A partner for a mostly helical protein surface, where nonpolar side chains lie among charged ones, has to cover the greasy parts without stripping water from charges it cannot satisfy. That was the problem posed here by a DUF2007 domain-containing protein from Bacteroidaceae.

Target sequence: MEENVFESLVEVFRGNLWEAELIKGLLESAGVESMIKDETLSAVTSPYANMGGNVLVLVNKEEEVYAKEVVARRSV

Starting minibinder, 72 residues: DEEQARELLAMVDRMAAGELSLDELRHAYRTFVGFVRRQSRAMRDPEERRRFRAIAGRVEERFRRHIAEKAQ

Folding the sequences together gives this model.
Amino acid sequence: MEENVFESLVEVFRGNLWEAELIKGLLESAGVESMIKDETLSAVTSPYANMGGNVLVLVNKEEEVYAKEVVARRSV
Amino acid sequence: DEEQARELLAMVDRMAAGELSLDELRHAYRTFVGFVRRQSRAMRDPEERRRFRAIAGRVEERFRRHIAEKAQ
């Protein structure tokens, strides 16, 4: 069961890579494991390789509601 | 490039002003430093790498200031 934690992934945040890394750190501090998925064509070939502006933070579907609450809880 | 830096600094300021504890803020900082190191190593263009590091340095300094202030 534990090994299938990332089999049903859902998006809880989308932005540039800098933002995604900050959100991942926030989720980790709240005990939520997350994965970053860069949906740009190629991070190596873009003018700002890591700045595609279409980077996802994914969590297990089972944690979607809590993760979205954690993301929203950061001071806006 | 400057707009991006402003957005990142504003996000760090909001994180520091929010509900994060000192330990959580320190963790976010370490995660960011790790990200900067990985991305800097992946960049082949020296000019792009230099601009990236300049933005990263400003964000890291802002993190450190918030961490120091919250620790007091």

Nothing was assayed, and every structure and change in binding is a model's prediction. Each candidate was made from the best design so far, called the parent, and compared with it. The starting design could not be placed on the target with confidence.

The first candidate introduced L8V and Q39Y into the binder, and binding was predicted to weaken. The mutations shortened a nonpolar side chain in helix 1 and replaced an amide with an aromatic ring in helix 2. Neither design had a reliable pose, so contacts could not explain the result. The starting design remained the parent.

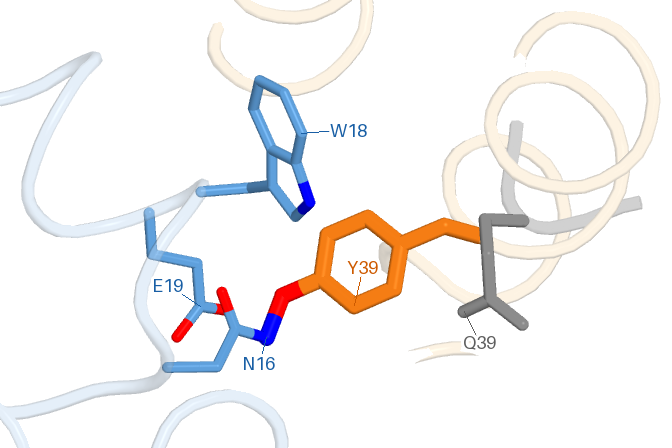
Q39Y near target N16, W18 and E19, with the old binder laid onto the new pose, the old side chain gray, the new one orange and target residues blue. Each close-up shows one of several predicted models, with close polar atoms joined by dashes; the discussion ignores those that don't recur across predictions.

H27R with F63Y rendered the binder far more potent in the prediction. A confident pose appeared, in which R27 in helix 2 lay against target S29 and hydrogen-bonded to its backbone, while Y63 in helix 3 rested on target L22. Arginine's longer reach may have helped, but the two mutations were not tested apart. Both were carried forward.

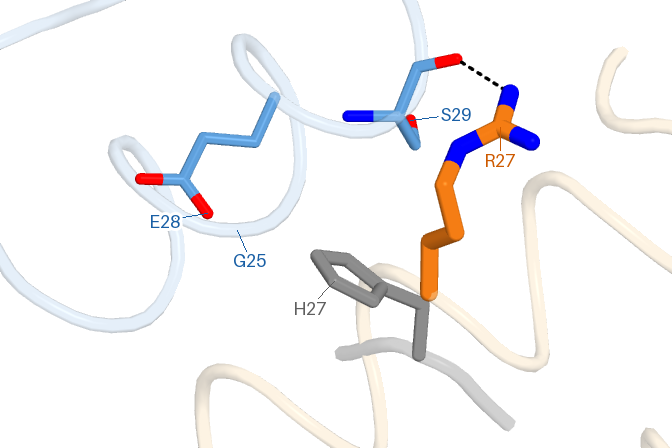
H27R beside target G25, E28 and S29.

With E19D and F32Y, the modelled binder held the target far less firmly. In the parent, loop residue E19 formed a salt bridge with target R73, and F32 in helix 2 covered target W18 and L22. The candidate lost its reliable pose. Aspartate may have fallen short of the arginine, or the tyrosine hydroxyl may have been costly to bury. Neither mutation was kept.

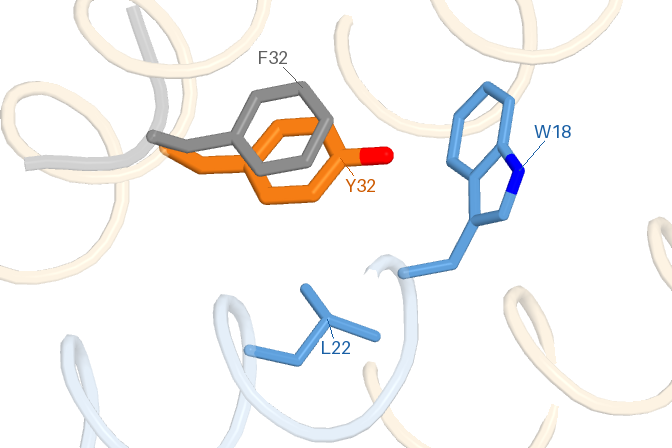
F32Y with target W18 and L22.

D1S and F35W, placed in the parent, shifted predicted binding sharply for the worse. Binder D1 had made no lasting contact, whereas F35 in helix 2 had sat against target L17, W18 and E21. The larger indole may not have fitted that space, though the candidate gave no trustworthy pose in which to check. The parent was retained.

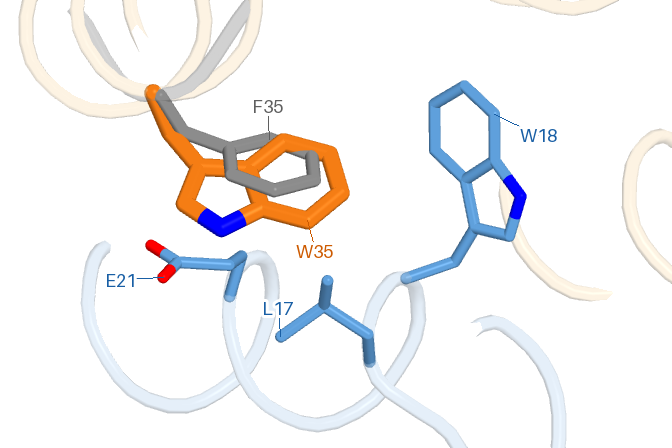
F35W laid onto the parent's pose, near target L17, W18 and E21.

Computed binding after L8A, M15G and E19Q was far weaker. In helix 1 of the parent, L8 had contacted target W18 and L22, and M15 had contacted target L26. The mutations cut back both side chains and removed the charge that paired with target R73. Glycine also tends to loosen a helix. Any of these could explain why the pose became uncertain, and the candidate was dropped.

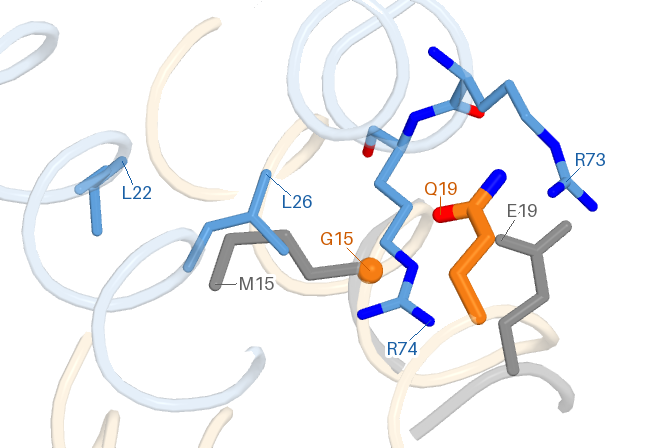
E19Q and M15G laid onto the parent's pose, with target L22, L26, R73 and R74.

When E19A, L20K and A56T were introduced, binding was predicted to weaken greatly. Alanine could not keep the salt bridge to target R73. Lysine put a positive charge where binder loop residue L20 had leaned on target L26 and the likewise positive R74, and threonine added a branched, polar group where A56 in helix 3 had met target W18. No dependable pose remained to tell these possible costs apart, and the parent stood.

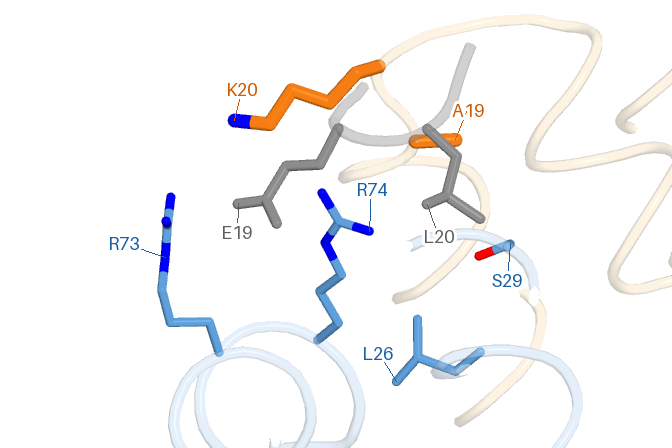
L20K and E19A laid onto the parent's pose, with target L26, S29, R73 and R74.

M15K with F35I left the binder far less potent, by prediction. One mutation placed a charge where methionine had covered target L26, and the other exchanged the ring lying across target L17, W18 and E21 for a smaller, branched chain. Both plausibly spoiled nonpolar packing. The candidate could not be positioned reliably and was set aside.

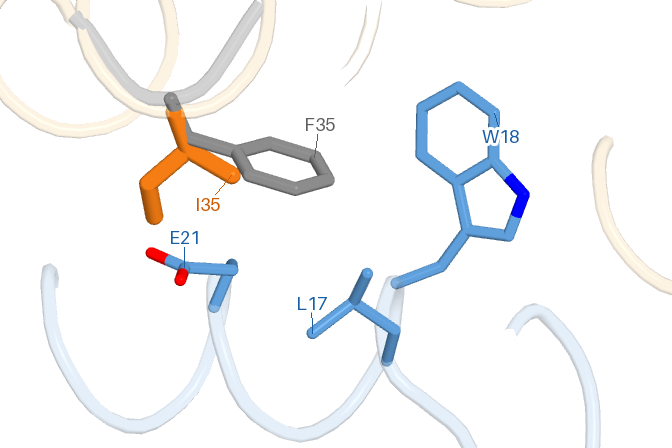
F35I laid onto the parent's pose, beside target L17, W18 and E21.

With R27K and T31S, both in helix 2, the binder was predicted to hold the target more firmly. K27 stayed against target S29 but lacked arginine's backbone hydrogen bond. S31 kept threonine's hydrogen bond to target E28 while giving up its contact with target G25, and binder A28 also eased away from that glycine. These losses did not explain the gain. The candidate became the parent.

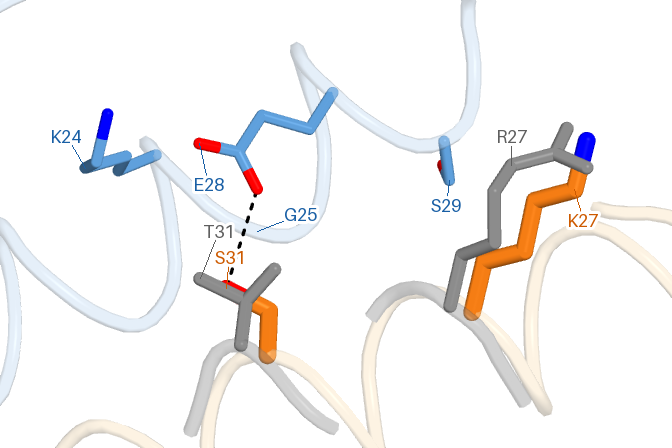
T31S and R27K with target K24, G25, E28 and S29.

S21T, A28V and H66N shifted the new parent's computed binding unfavorably. Binder positions 21 and 66 had no lasting target contact before or after. In helix 2, V28 settled on target G25, which alanine had only grazed. Binder M15 gained target L22 and binder Q39 gained target P47, but Q4 lost its hydrogen bond to target N16 and F52 left target M51. This mixed exchange pointed to no single cause, and the parent was kept.

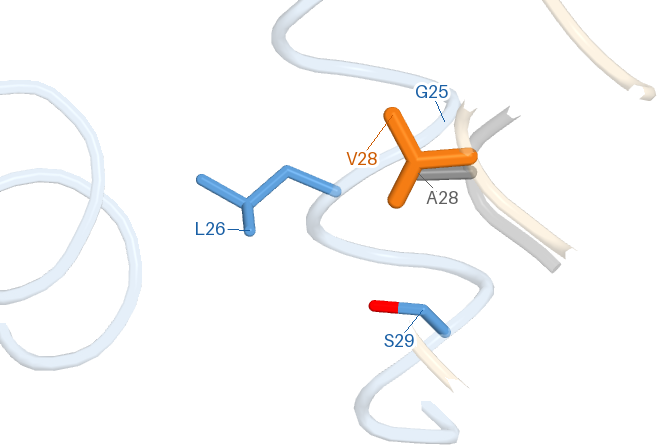
A28V facing target G25, L26 and S29.

Predicted binding after Q4N and Y63F was about the same. In helix 1, Q4 had hydrogen-bonded to target N16 and lain against target W18, and the shorter asparagine hardly reached either. F63 met target L22 as tyrosine had. Unless the two effects cancelled, neither the glutamine's contacts nor the tyrosine's hydroxyl contributed much. The parent did not change.

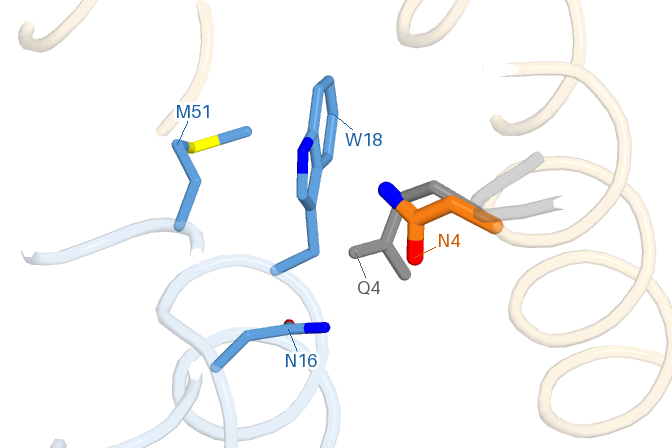
Q4N near target N16, W18 and M51.

Once L8F and F52I were introduced, modelled binding weakened severely. Binder L8 had fitted against target W18, E19 and L22, and F52 in helix 3 against target W18 and M51. Enlarging one neighbor of the tryptophan while shrinking another may have distorted the fit around it. The pose was no longer credible, and both mutations were discarded.

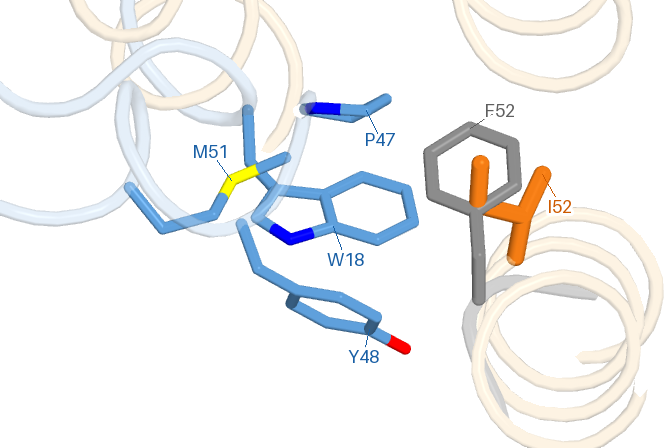
F52I laid onto the parent's pose, with target W18, P47, Y48 and M51.

L20P, A28V and S31T rendered the binder less potent in the model. Proline gave up leucine's contact with target L26 and only brushed target R74. V28 and T31 both reached target G25, and T31 kept the hydrogen bond to target E28. Binder M15 again gained target L22 as Q4 lost its bond to target N16. Thinner packing from the loop was a plausible cost, though not an isolated one. The candidate was not kept.

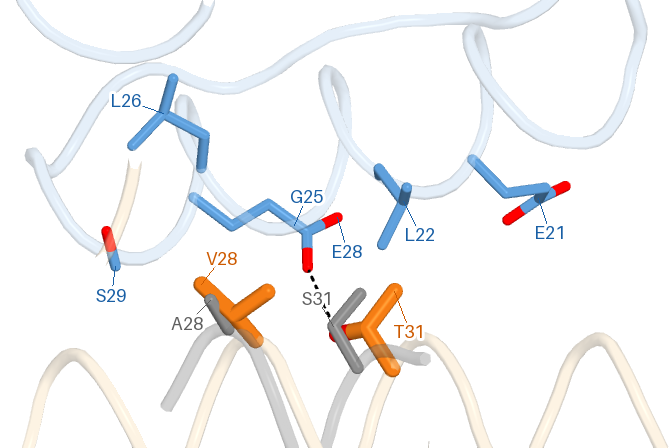
A28V and S31T opposite target E21, L22, G25, L26, E28 and S29.

With L20F, E24D and Y63R, the binder's predicted hold was far looser. F20 added target V70 and R73 to leucine's contacts, but shortening E24 in helix 2 broke a salt bridge with target R74, and R63 abandoned target L22. Elsewhere, binder R14 left target V76 and approached the like charge of target R74, while Q4 let go of target N16 and W18. These changes apparently outweighed the new packing, including that of binder M11 and M15. The parent stayed.

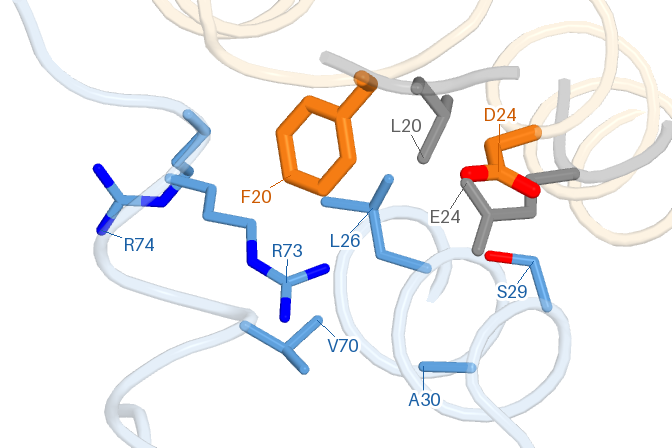
L20F and E24D with target L26, S29, A30, V70, R73 and R74.

L22V, A28V and Y63F, placed in the parent, shifted predicted binding favorably. Binder position 22, in helix 2, made no steady contact in either form. V28 closed onto target G25, where the lack of a side chain leaves room, and F63 remained on target L22, now joined by binder M15. Binder L8 lost touch with target E19. Because A28V had also appeared in two weaker candidates, the gain could be assigned only to the combination. All three mutations were carried forward.

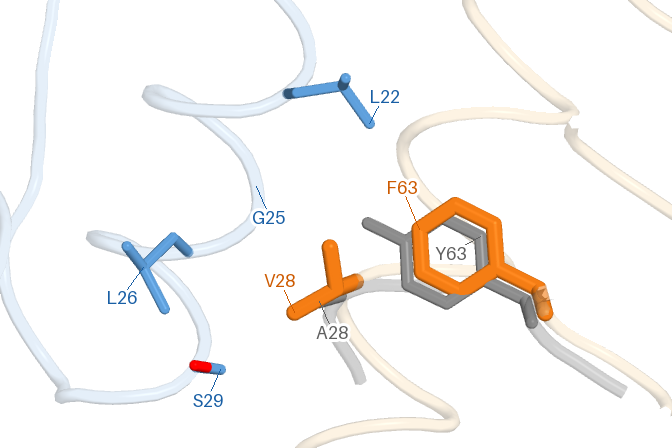
A28V and Y63F with target L22, G25, L26 and S29.

Modelled binding after Q4T and L8Y was far weaker. T4 lost glutamine's contacts with target N16 and W18, although Y8 touched both and supplied its own hydrogen bond to that asparagine. Farther along helix 1, binder R14 lost its backbone hydrogen bond and packing with target S75. As with L8F, a ring at position 8 may have been too bulky, but neither mutation was tested alone. The candidate was rejected.

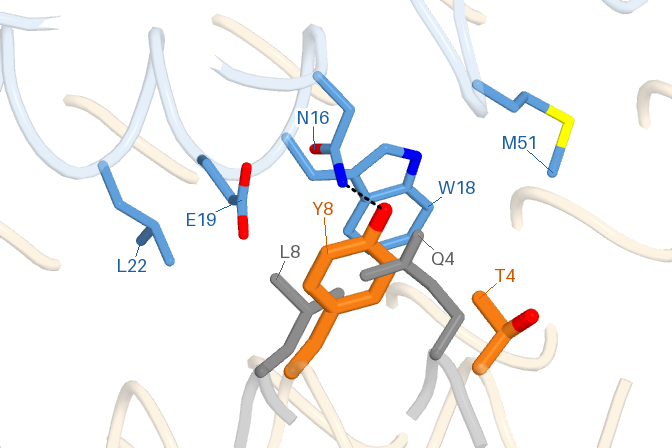
L8Y and Q4T near target N16, W18, E19, L22 and M51.

When L20F and R38L were introduced, binding was expected to fall steeply. R38 in helix 2 had formed a salt bridge with target E21, and leucine offered no contact in its place. F20 added target R73 and V28 added target L26, while Q4 lost its bond to target N16. The missing salt bridge was a likely cost, but F20 had now featured in two large declines and could not be cleared. The parent was retained.

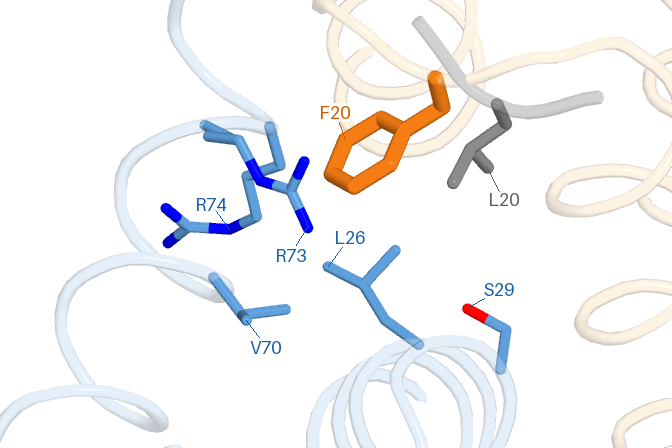
L20F among target L26, S29, V70, R73 and R74.

E24Q, F32V and F63M lowered the binder's predicted potency. Q24 made fuller contact with target S29, but V32 scarcely reached target W18 and L22, and M63 no longer held that leucine. Binder V12 and V59 picked up contacts with target L22 and W18, respectively, while Q4 and M43 lost theirs. The smaller side chains seemed an incomplete substitute for the two rings, and none of the mutations was kept.

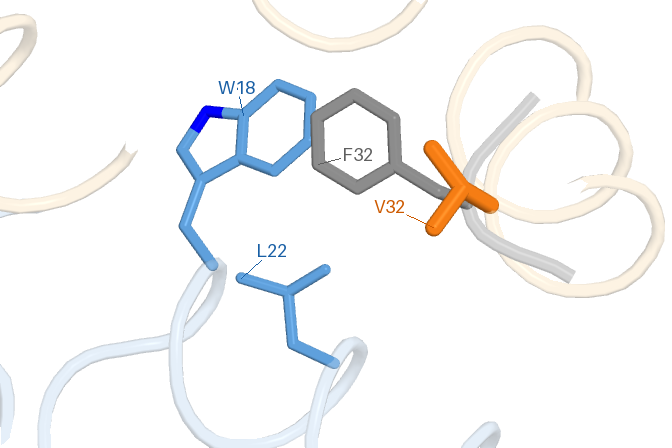
F32V with target W18 and L22.

With F35E and A42G, the binder held the target far less firmly in the prediction. E35 contacted target E21 and K24 but no longer covered target L17 and W18, and it set a negative charge beside that of target E21. Binder R38 lost its salt bridge to the same glutamate, and G42 gave up alanine's faint contact with target P47. Binder Q4 and R14 also lost hydrogen bonds. New links from binder V12, E19 and S31 did not compensate, probably because repulsion and lost packing cost more. The parent stood.

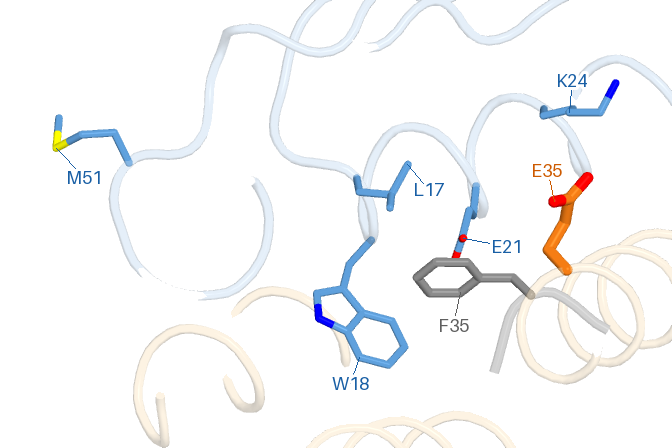
F35E with target L17, W18, E21, K24 and M51.

The best design overall was the candidate made with L22V, A28V and Y63F. It differed from the start by L22V, H27K, A28V and T31S, position 63 having returned to phenylalanine. Its modelled interface was confident, and its predicted binding was far stronger than the start's.

Final sequence: DEEQARELLAMVDRMAAGELSVDELRKVYRSFVGFVRRQSRAMRDPEERRRFRAIAGRVEERFRRHIAEKAQ

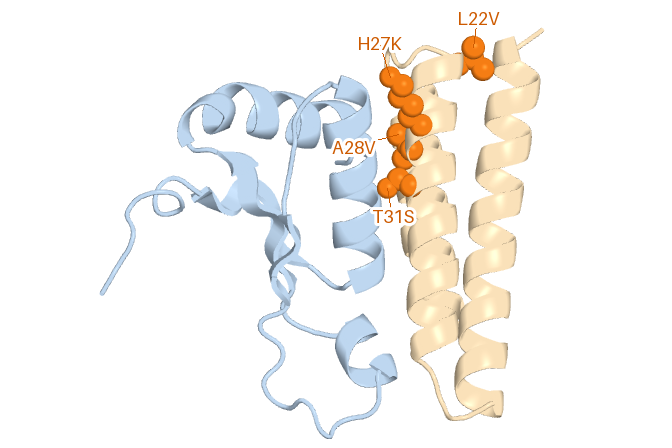
The whole final complex, with the target pale blue, the binder pale orange and side chains that differ from the start as orange spheres.

The predictions favored a nonpolar face over target W18, L22 and L26, although mutations always came in groups and single preferences remain inferences. Phenylalanines at binder positions 32, 35 and 52 surrounded the tryptophan together with L8, I55 and the small A56. Binder M11, M15 and F63 covered target L22, and M15 and L20 covered target L26. Opposite target G25 and S29, the preferred binder combination was K27, V28 and S31. Two binder arginines supplied polar anchors, R38 pairing with target E21 and R14 bonding to the backbone of target S75 and V76.

Candidates were predicted to fare worse when they put a charge at binder position 15, 20, 35 or 63, replaced the phenylalanine at 32, 35 or 52, resized the leucine at 8 or 20, or gave up R38. Added contacts often accompanied weaker predicted binding, so the model appeared to favor closely sized nonpolar side chains, bordered by complementary charges, over extra bulk.